The target is an archaeal protein containing an IclR-type helix-turn-helix domain, and the binder is an antibody Fv. Every structure and outcome here is a model's prediction, plausible but never measured.

Target: MHKAKKADEEKIKAIKKALKSRPDGLWIRELARASGLDKSTVSRYMSSYLASETQQEFLGRNKIIRLK

Starting design: VH: EVQLQESGTELVKPGASVKISCKASGYTFTDFSMHWVKQRPEQGLEWIGYIWTSDGDTKYNEKFKVKATLTADQSSSTAYMQLNSLTSEDSAVYFCKRPVSPGSKKDYWGQGTTLTVSS VL: DIELTQSPSSLSASLGGKVTITCKASQDISIFLGWYQHKPGKGPRLLIHYTSGSIPGIPSRFRGSGSGRDYSFSISNLEGGDIATYYCLQGHNGYTFGGGTKLEIK

Here is the predicted structure of the unmutated complex.
């Protein structure tokens, strides 16, 4: 069980860097692109590891994400 | 209630520096970036930059990158903007601004600081 | 930097009427655009967030729309209290205000 925390921290750093560059937020697809992660991974992180640190808002059927 | 209280009106000489403060209350200071905006009657509103108050990261409008320096003091919940090498072009009203919160859907603005640079 | 071209620079309209203000961005800003009202002696007031998003406490007669590079803002049933300068603001990459529209009511 030696890989999870380092890999998670690198993914978290990439996602947070993208979010910090856009204080008004990003579409979830833009966040995936900017972080270099696929959309399903970003979605999972938004509902788990980063849920308490982010705001997520639907505009129509698409989701906007920003840092708290 | 969220409040942003700016420092008072300043009258300064050309070439001097000034440091404008913006004290925040009614919310967790480190949860939001703080933005600064310049207002002149003929030029309207201009965005200067923002600072992430949690770690000091900044982004500036290129026009203001040399003119302005943004800092934040977490212990006093206060954001600062220093303006250097003042000229008459720097005479303006300066606002601090906190971005929209998800719950209230409202942003918050300071009352404005009037800076007058005169010889 | 993203430029915003706001039109017109000034408007004159009648009580009860409707006005429309436009903002054109130099590149796609993906709906990250807001509309502000600014009156002398007061700080700017946010009217519309994310192009068309309503703000609690703001009358529904203030409306926004648009996508891509092209955005519109309208005020219907104009009241004397609507005399102000209006600005668009993009937050897609950095931040840029439009040049403003001064509204007068005759």
């Amino acid at each position: 069980m030696h890989k999870a925390k380092k890999a998670d921290e690198e993914k978290i750093k990439a996602i947070k860097k993208a979010l910090k560059s856009r204080p008004d937020g990003l579409w979830i697809r833009e966040l995936a692109r900017a972080s270099g992660l696929d959309k399903s991974t970003v979605s999972r992180y938004m509902s788990s590891y980063l849920a308490s640190e982010t705001q997520q808002e639907f505009l129509g059927r698409n989701k906007i994400i920003r840092l708290k | 209630e969220v409040q942003l209280q700016e420092s008072g009106t300043e009258l300064v000489k050309p070439g001097a520096s000034v440091k404008i403060s913006c004290k925040a209350s009614g919310y967790t200071f480190t949860d939001f970036s703080m933005h600064w905006v310049k207002q002149r009657p003929e030029q309207g509103l201009e965005w200067i930059g923002y600072i992430w108050t949690s770690d000091g990261d900044t982004k500036y409008n290129e026009k203001f990158k040399v003119k302005a320096t943004l800092t934040a003091d977490q212990s006093s919940s206060t954001a600062y903007m220093q303006l250097n090498s003042l000229t008459s072009e720097d005479s303006a009203v300066y606002f601090c601004k906190r971005p929209v919160s998800p719950g209230s859907k409202k942003d918050y603005w300071g009352q404005g600081t009037t800076l007058t640079v005169s010889s | 930097d993203i430029e915003l071209t706001q039109s017109p620079s000034s408007l004159s309209a009648s009580l009860g009427g409707k006005v429309t203000i436009t903002c054109k961005a130099s590149q796609d800003i993906s709906i990250f655009l807001g509309w502000y009202q600014h009156k002398p002696g007061k700080g700017p007031r946010l009217l519309i967030h994310y192009t068309s998003g309503s703000i609690p406490g703001i009358p529904s007669r203030f409306r926004g729309s648009g996508s891509g590079r092209d955005y519109s803002f309208s005020i219907s049933n104009l009241e004397g209290g609507d005399i102000a300068t209006y600005y668009c603001l993009q937050g897609h990459n950095g931040y840029t205000f439009g040049g403003g529209t001064k509204l007068e009511i005759k």

Numbering runs sequentially along each chain. The antibody sits around the target's Arg22–Trp27 loop and neighbouring strands. Heavy-chain CDR-H2 holds target Lys20 and Pro23, CDR-H3 reaches Gln55 and Glu57, and the light chain covers the loop.

## Step 1: Light-chain F32L + Y50W + G91F

Phe32 lies along target Asp24–Trp27, Tyr50 hydrogen-bonds to Asp24 and Arg66, and Gly91 grazes the loop. Would this variant outcompete the starting design?

Prediction: No, it would plausibly lose.

Trp50 packs broadly and Phe91 meets Asp24, but Tyr50's hydrogen bonds disappear and Leu32 only brushes the loop. The added bulk apparently cannot compensate.

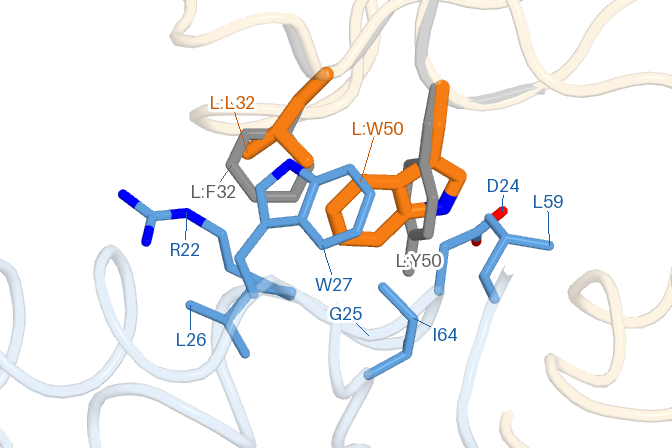
Light-chain Y50W and F32L near target Asp24–Trp27, with old side chains overlaid in gray, new ones in orange and target residues in blue. These views use one predicted model apiece and draw its polar contacts as dashes; only those that persist from model to model count as bonds in the text.

## Step 2: Heavy-chain G103K + light-chain G53V

Neither glycine makes steady target contact. What do these mutations do to affinity?

Prediction: They raise it greatly.

Lys103 has no steady partner, Val53 grazes target Leu59, and heavy-chain Lys105 loses its salt bridge to Glu57. These contacts don't explain the gain, though replacing glycines may stiffen the loops. Both mutations carry forward.

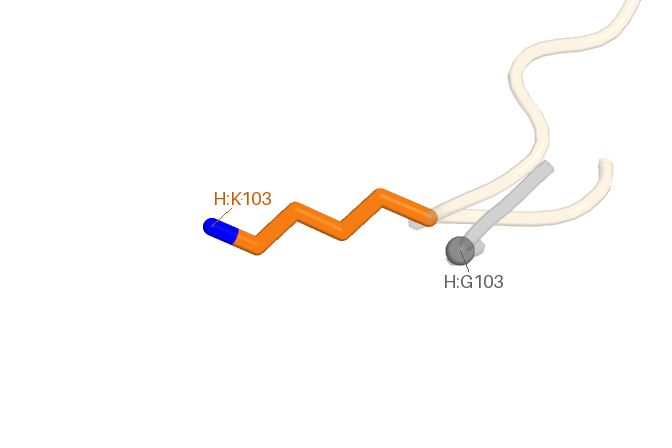
Heavy-chain G103K, with no target residue close enough to draw.

## Step 3: Heavy-chain D57T + light-chain F32Y

Asp57 forms a salt bridge with target Lys20, and Phe32 covers the loop. Is this variant stronger or weaker than the best design so far?

Prediction: A much weaker binder.

The model cannot place it reliably. Threonine lacks the charge that suits Lys20, and tyrosine's hydroxyl may fit poorly against the loop.

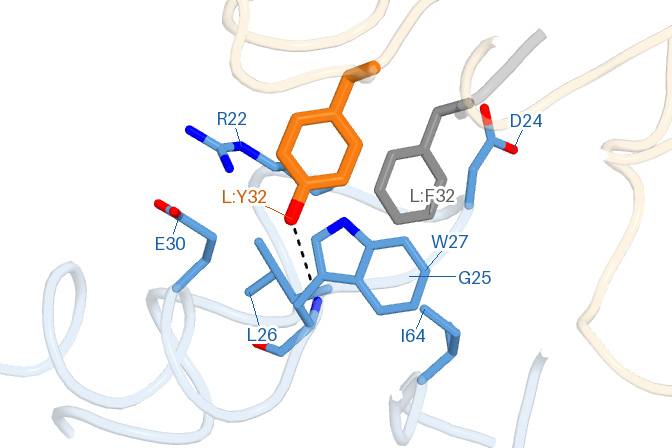
Light-chain F32Y beside target Arg22, Asp24–Trp27 and Glu30.

## Step 4: Heavy-chain W52D + D57Q + light-chain Y95K

Trp52 packs against target Lys20, Pro23 and Leu67, Asp57 pairs with Lys20, and Tyr95 hydrogen-bonds to Asp24. Would this variant beat the best design so far?

Prediction: No, it would likely lose badly.

No dependable pose emerges. The new charges look complementary to Lys20 and Asp24, but probably cannot replace two aromatic rings.

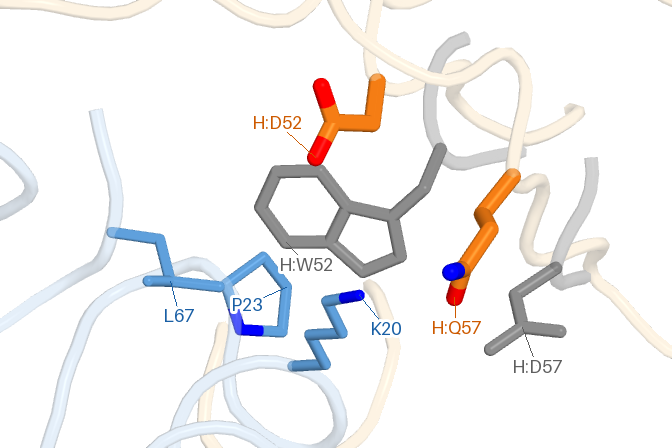
Heavy-chain W52D and D57Q near target Lys20, Pro23 and Leu67.

## Step 5: Heavy-chain S33M + light-chain I31T + Y95W

Ser33 grazes target Pro23, Ile31 rests on Trp27 and Leu59, and Tyr95 holds Asp24. How does affinity respond?

Prediction: It drops sharply.

The binding mode becomes uncertain. Threonine offers less hydrophobic surface, tryptophan lacks tyrosine's hydroxyl, and methionine may crowd Pro23. Any could contribute.

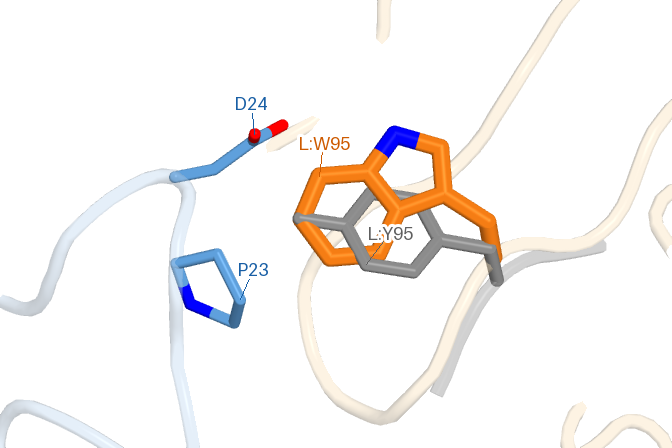
Light-chain Y95W, overlaid on the earlier pose, near target Pro23 and Asp24.

## Step 6: Heavy-chain D55S + light-chain F32Q + Y95M

Asp55 pairs with target Lys20, while Phe32 and Tyr95 press on the loop. Does this make a stronger binder or a weaker one?

Prediction: A far weaker one.

The model finds no convincing fit, perhaps because a salt bridge and two rings go at once.

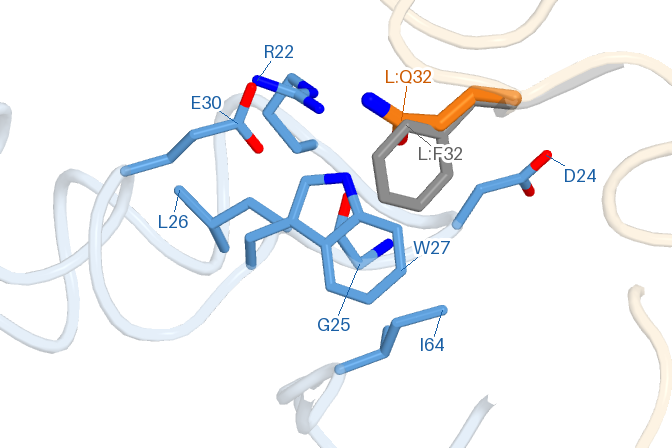
Light-chain F32Q, overlaid on the earlier pose, beside target Asp24–Trp27.

## Step 7: Heavy-chain S33V + V100D + P102L

Ser33 skims target Pro23, Val100 makes a backbone hydrogen bond with Arg66, and Pro102 touches Gln55. Would this variant outcompete the best design so far?

Prediction: Yes, plausibly it would.

Val33 packs on Pro23, and Asp100 adds a salt bridge to Arg66 despite sitting near the like-charged Asp24. Leu102 spreads across Gln55–Glu57, Ile64 and Arg66. It also makes a backbone hydrogen bond with Gln55, perhaps using the NH that proline lacks. Fuller packing probably helps, and all three mutations are kept.

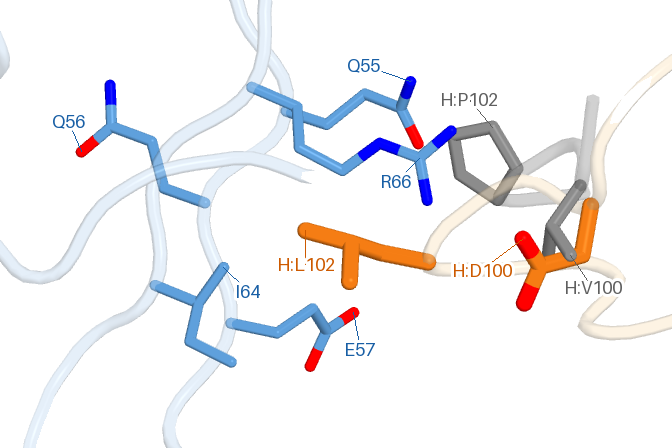
Heavy-chain P102L and V100D against target Gln55–Glu57, Ile64 and Arg66.

## Step 8: Heavy-chain D100F + light-chain G91S + H92Y

Asp100 pairs with target Arg66, Gly91 skims Asp24, and His92 hydrogen-bonds to Arg22. What happens to affinity?

Prediction: It stays about the same.

Ser91 hydrogen-bonds to Asp24, and heavy-chain Asp31 and Phe32 pick up Arg66. However, the salt bridge, His92's side-chain hydrogen bond and some heavy-chain Leu102 contacts go. Gains and losses seem to cancel, and nothing is kept.

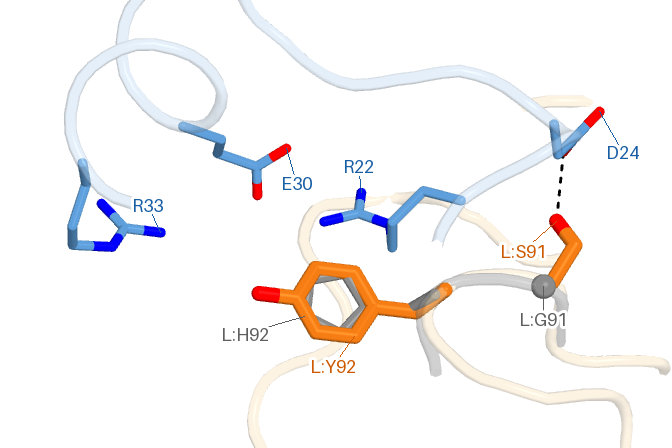
Light-chain H92Y and G91S near target Arg22 and Asp24.

## Step 9: Heavy-chain Y50D + D55F

Tyr50 rests on target Pro23, and Asp55 pairs with Lys20. Is this variant better described as stronger or weaker?

Prediction: Much weaker.

Its placement is unreliable. The mutations likely mismatch both partners, offering a charge to nonpolar Pro23 and a ring to charged Lys20.

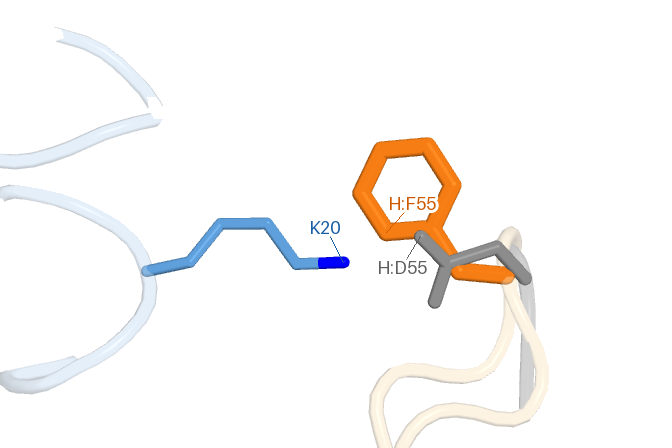
Heavy-chain D55F, overlaid on the earlier pose, beside target Lys20.

## Step 10: Heavy-chain Y50K + light-chain G91L + Y95R

Tyr50 contacts target Pro23, Gly91 sits near Asp24, and Tyr95 hydrogen-bonds to Asp24. Would this variant win against the best design so far?

Prediction: No, it would probably fall far behind.

There is no trustworthy pose. Arginine could pair with Asp24 in principle, but flexible, charged side chains may cradle this loop less well than tyrosines.

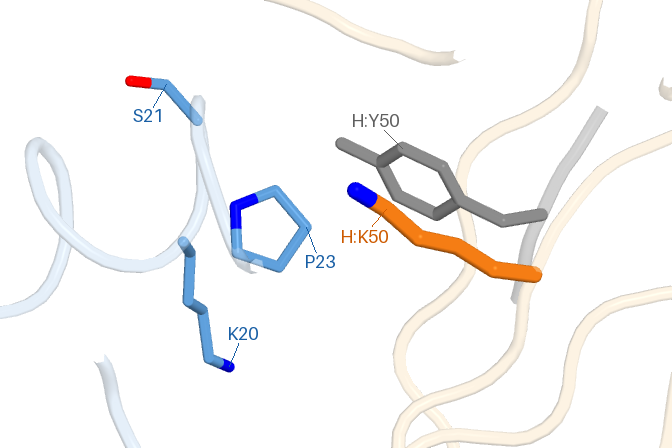
Heavy-chain Y50K near target Lys20, Ser21 and Pro23.

## Step 11: Heavy-chain S101H + light-chain H49T + G91W

Ser101 brushes target Gln55 and Arg66, framework His49 hydrogen-bonds to Asp24, and Gly91 skims Asp24. What does this do to affinity?

Prediction: It leaves it roughly unchanged.

His101 hydrogen-bonds to Gln55 and Trp91 packs on Asp24, while Thr49 loses contact and heavy-chain Asp100 releases Arg66. This looks like an even trade, and it is not adopted.

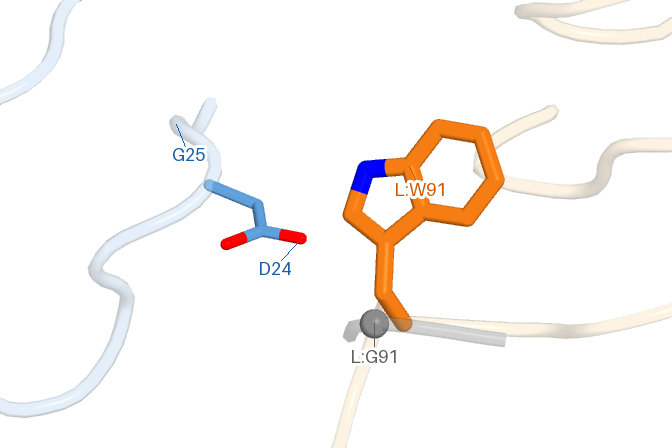
Light-chain G91W beside target Asp24 and Gly25.

## Step 12: Heavy-chain V33L + light-chain F32Y + Y50H

Val33 touches target Pro23, Phe32 covers Asp24–Trp27, and Tyr50 hydrogen-bonds to Asp24 and Arg66. Is the result a stronger binder or a weaker one?

Prediction: A far weaker one.

Leu33 still meets Pro23, but Tyr32 trades its loop packing for Arg22 and Glu30, and His50 lacks Tyr50's hydrogen bonds. Both variants containing F32Y fare poorly, casting suspicion on the hydroxyl, though neither isolates it.

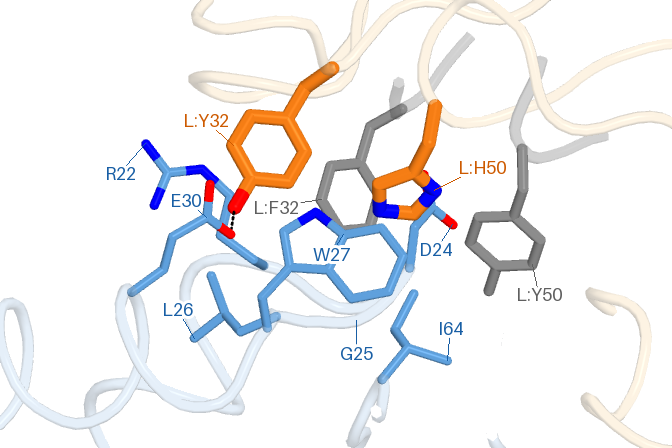
Light-chain F32Y and Y50H around target Arg22, Asp24–Trp27 and Glu30.

## Step 13: Heavy-chain D100F + S101D + light-chain G91S

Asp100 sits between target Arg66 and Asp24, Ser101 brushes Gln55, and Gly91 grazes Asp24. Would this variant outcompete the best design so far?

Prediction: Yes, it plausibly would.

Asp101 hydrogen-bonds to Gln55 and Ser91 to Asp24. Phe100 makes little contact but removes a like charge near Asp24, while heavy-chain Asp31 and Phe32 take up Arg66. Light-chain Tyr50 and Tyr95 each lose a hydrogen bond. Compared with step 8, adding Asp101, retaining light-chain His92, or both appears to tip the balance. All three mutations carry forward.

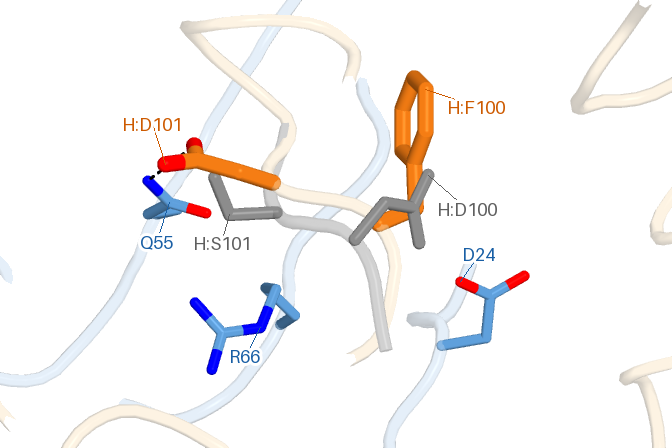
Heavy-chain D100F and S101D near target Asp24, Gln55 and Arg66.

## Step 14: Heavy-chain L102N + K103H + light-chain H49N

Leu102 spans the target's strands, Lys103 grazes Gln55 and Glu57, and His49 hydrogen-bonds to Asp24. Which way does affinity move?

Prediction: It falls.

His103 gains a hydrogen bond to Glu57, but Asn102 packs only on Glu57 and Asn49 loses Asp24. One new polar contact probably cannot offset those losses.

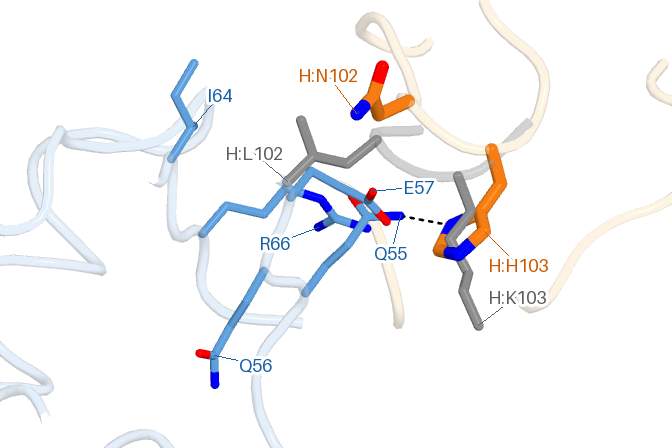
Heavy-chain L102N and K103H facing target Gln55–Glu57, Ile64 and Arg66.

## Step 15: Heavy-chain Y50D + L102S + light-chain I31E

Tyr50 packs on target Pro23, Leu102 on the strands, and Ile31 on Trp27. Does this variant bind more strongly or more weakly?

Prediction: Far more weakly.

The model settles on no clear pose, probably because three packing residues give way to polar or charged ones.

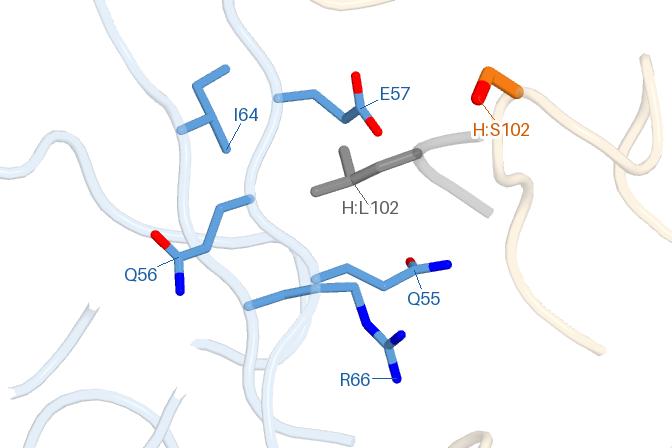
Heavy-chain L102S, overlaid on the earlier pose, near target Gln55–Glu57, Ile64 and Arg66.

## What this target wants

The best design comes from step 13 and is predicted to bind far better than the start, with a confidently modelled interface. It carries heavy-chain S33V + V100F + S101D + P102L + G103K and light-chain G53V + G91S.

Final design: VH: EVQLQESGTELVKPGASVKISCKASGYTFTDFVMHWVKQRPEQGLEWIGYIWTSDGDTKYNEKFKVKATLTADQSSSTAYMQLNSLTSEDSAVYFCKRPFDLKSKKDYWGQGTTLTVSS VL: DIELTQSPSSLSASLGGKVTITCKASQDISIFLGWYQHKPGKGPRLLIHYTSVSIPGIPSRFRGSGSGRDYSFSISNLEGGDIATYYCLQSHNGYTFGGGTKLEIK

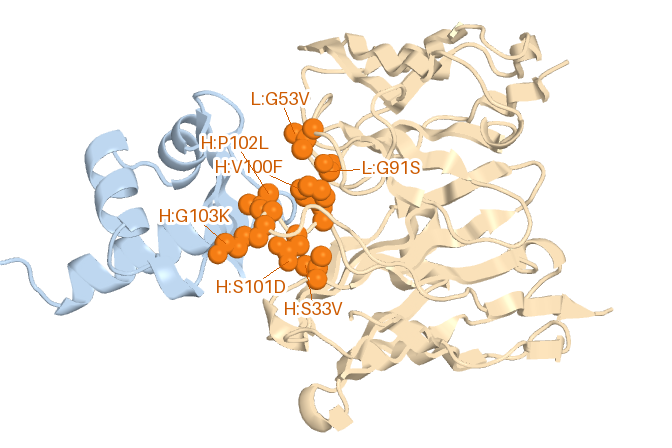
The final complex, with the target pale blue, the binder pale orange and the mutated side chains as orange spheres.

Since mutations came in groups, each position's role is an inference. On the heavy chain, the predictions favor acidic Asp55 and Asp57 at target Lys20, with aromatic Tyr50 and Trp52 and compact Val33 around Pro23. Along the target's strands they favor hydrophobic Leu102 and a hydrogen-bonding partner for Gln55 at position 101. Heavy-chain Lys103 and light-chain Val53 are worth keeping together, although their benefit is unexplained.

On the light chain, they favor nonpolar Ile31 and Phe32 against target Trp27, and His92 at Arg22. Target Asp24 is best served by neutral hydrogen-bonding residues: His49, Tyr50, Ser91 and Tyr95.

The predictions argue against removing the acids near Lys20, replacing the interface's tyrosines or tryptophan with charged residues, or making light-chain Phe32 or heavy-chain Leu102 more polar.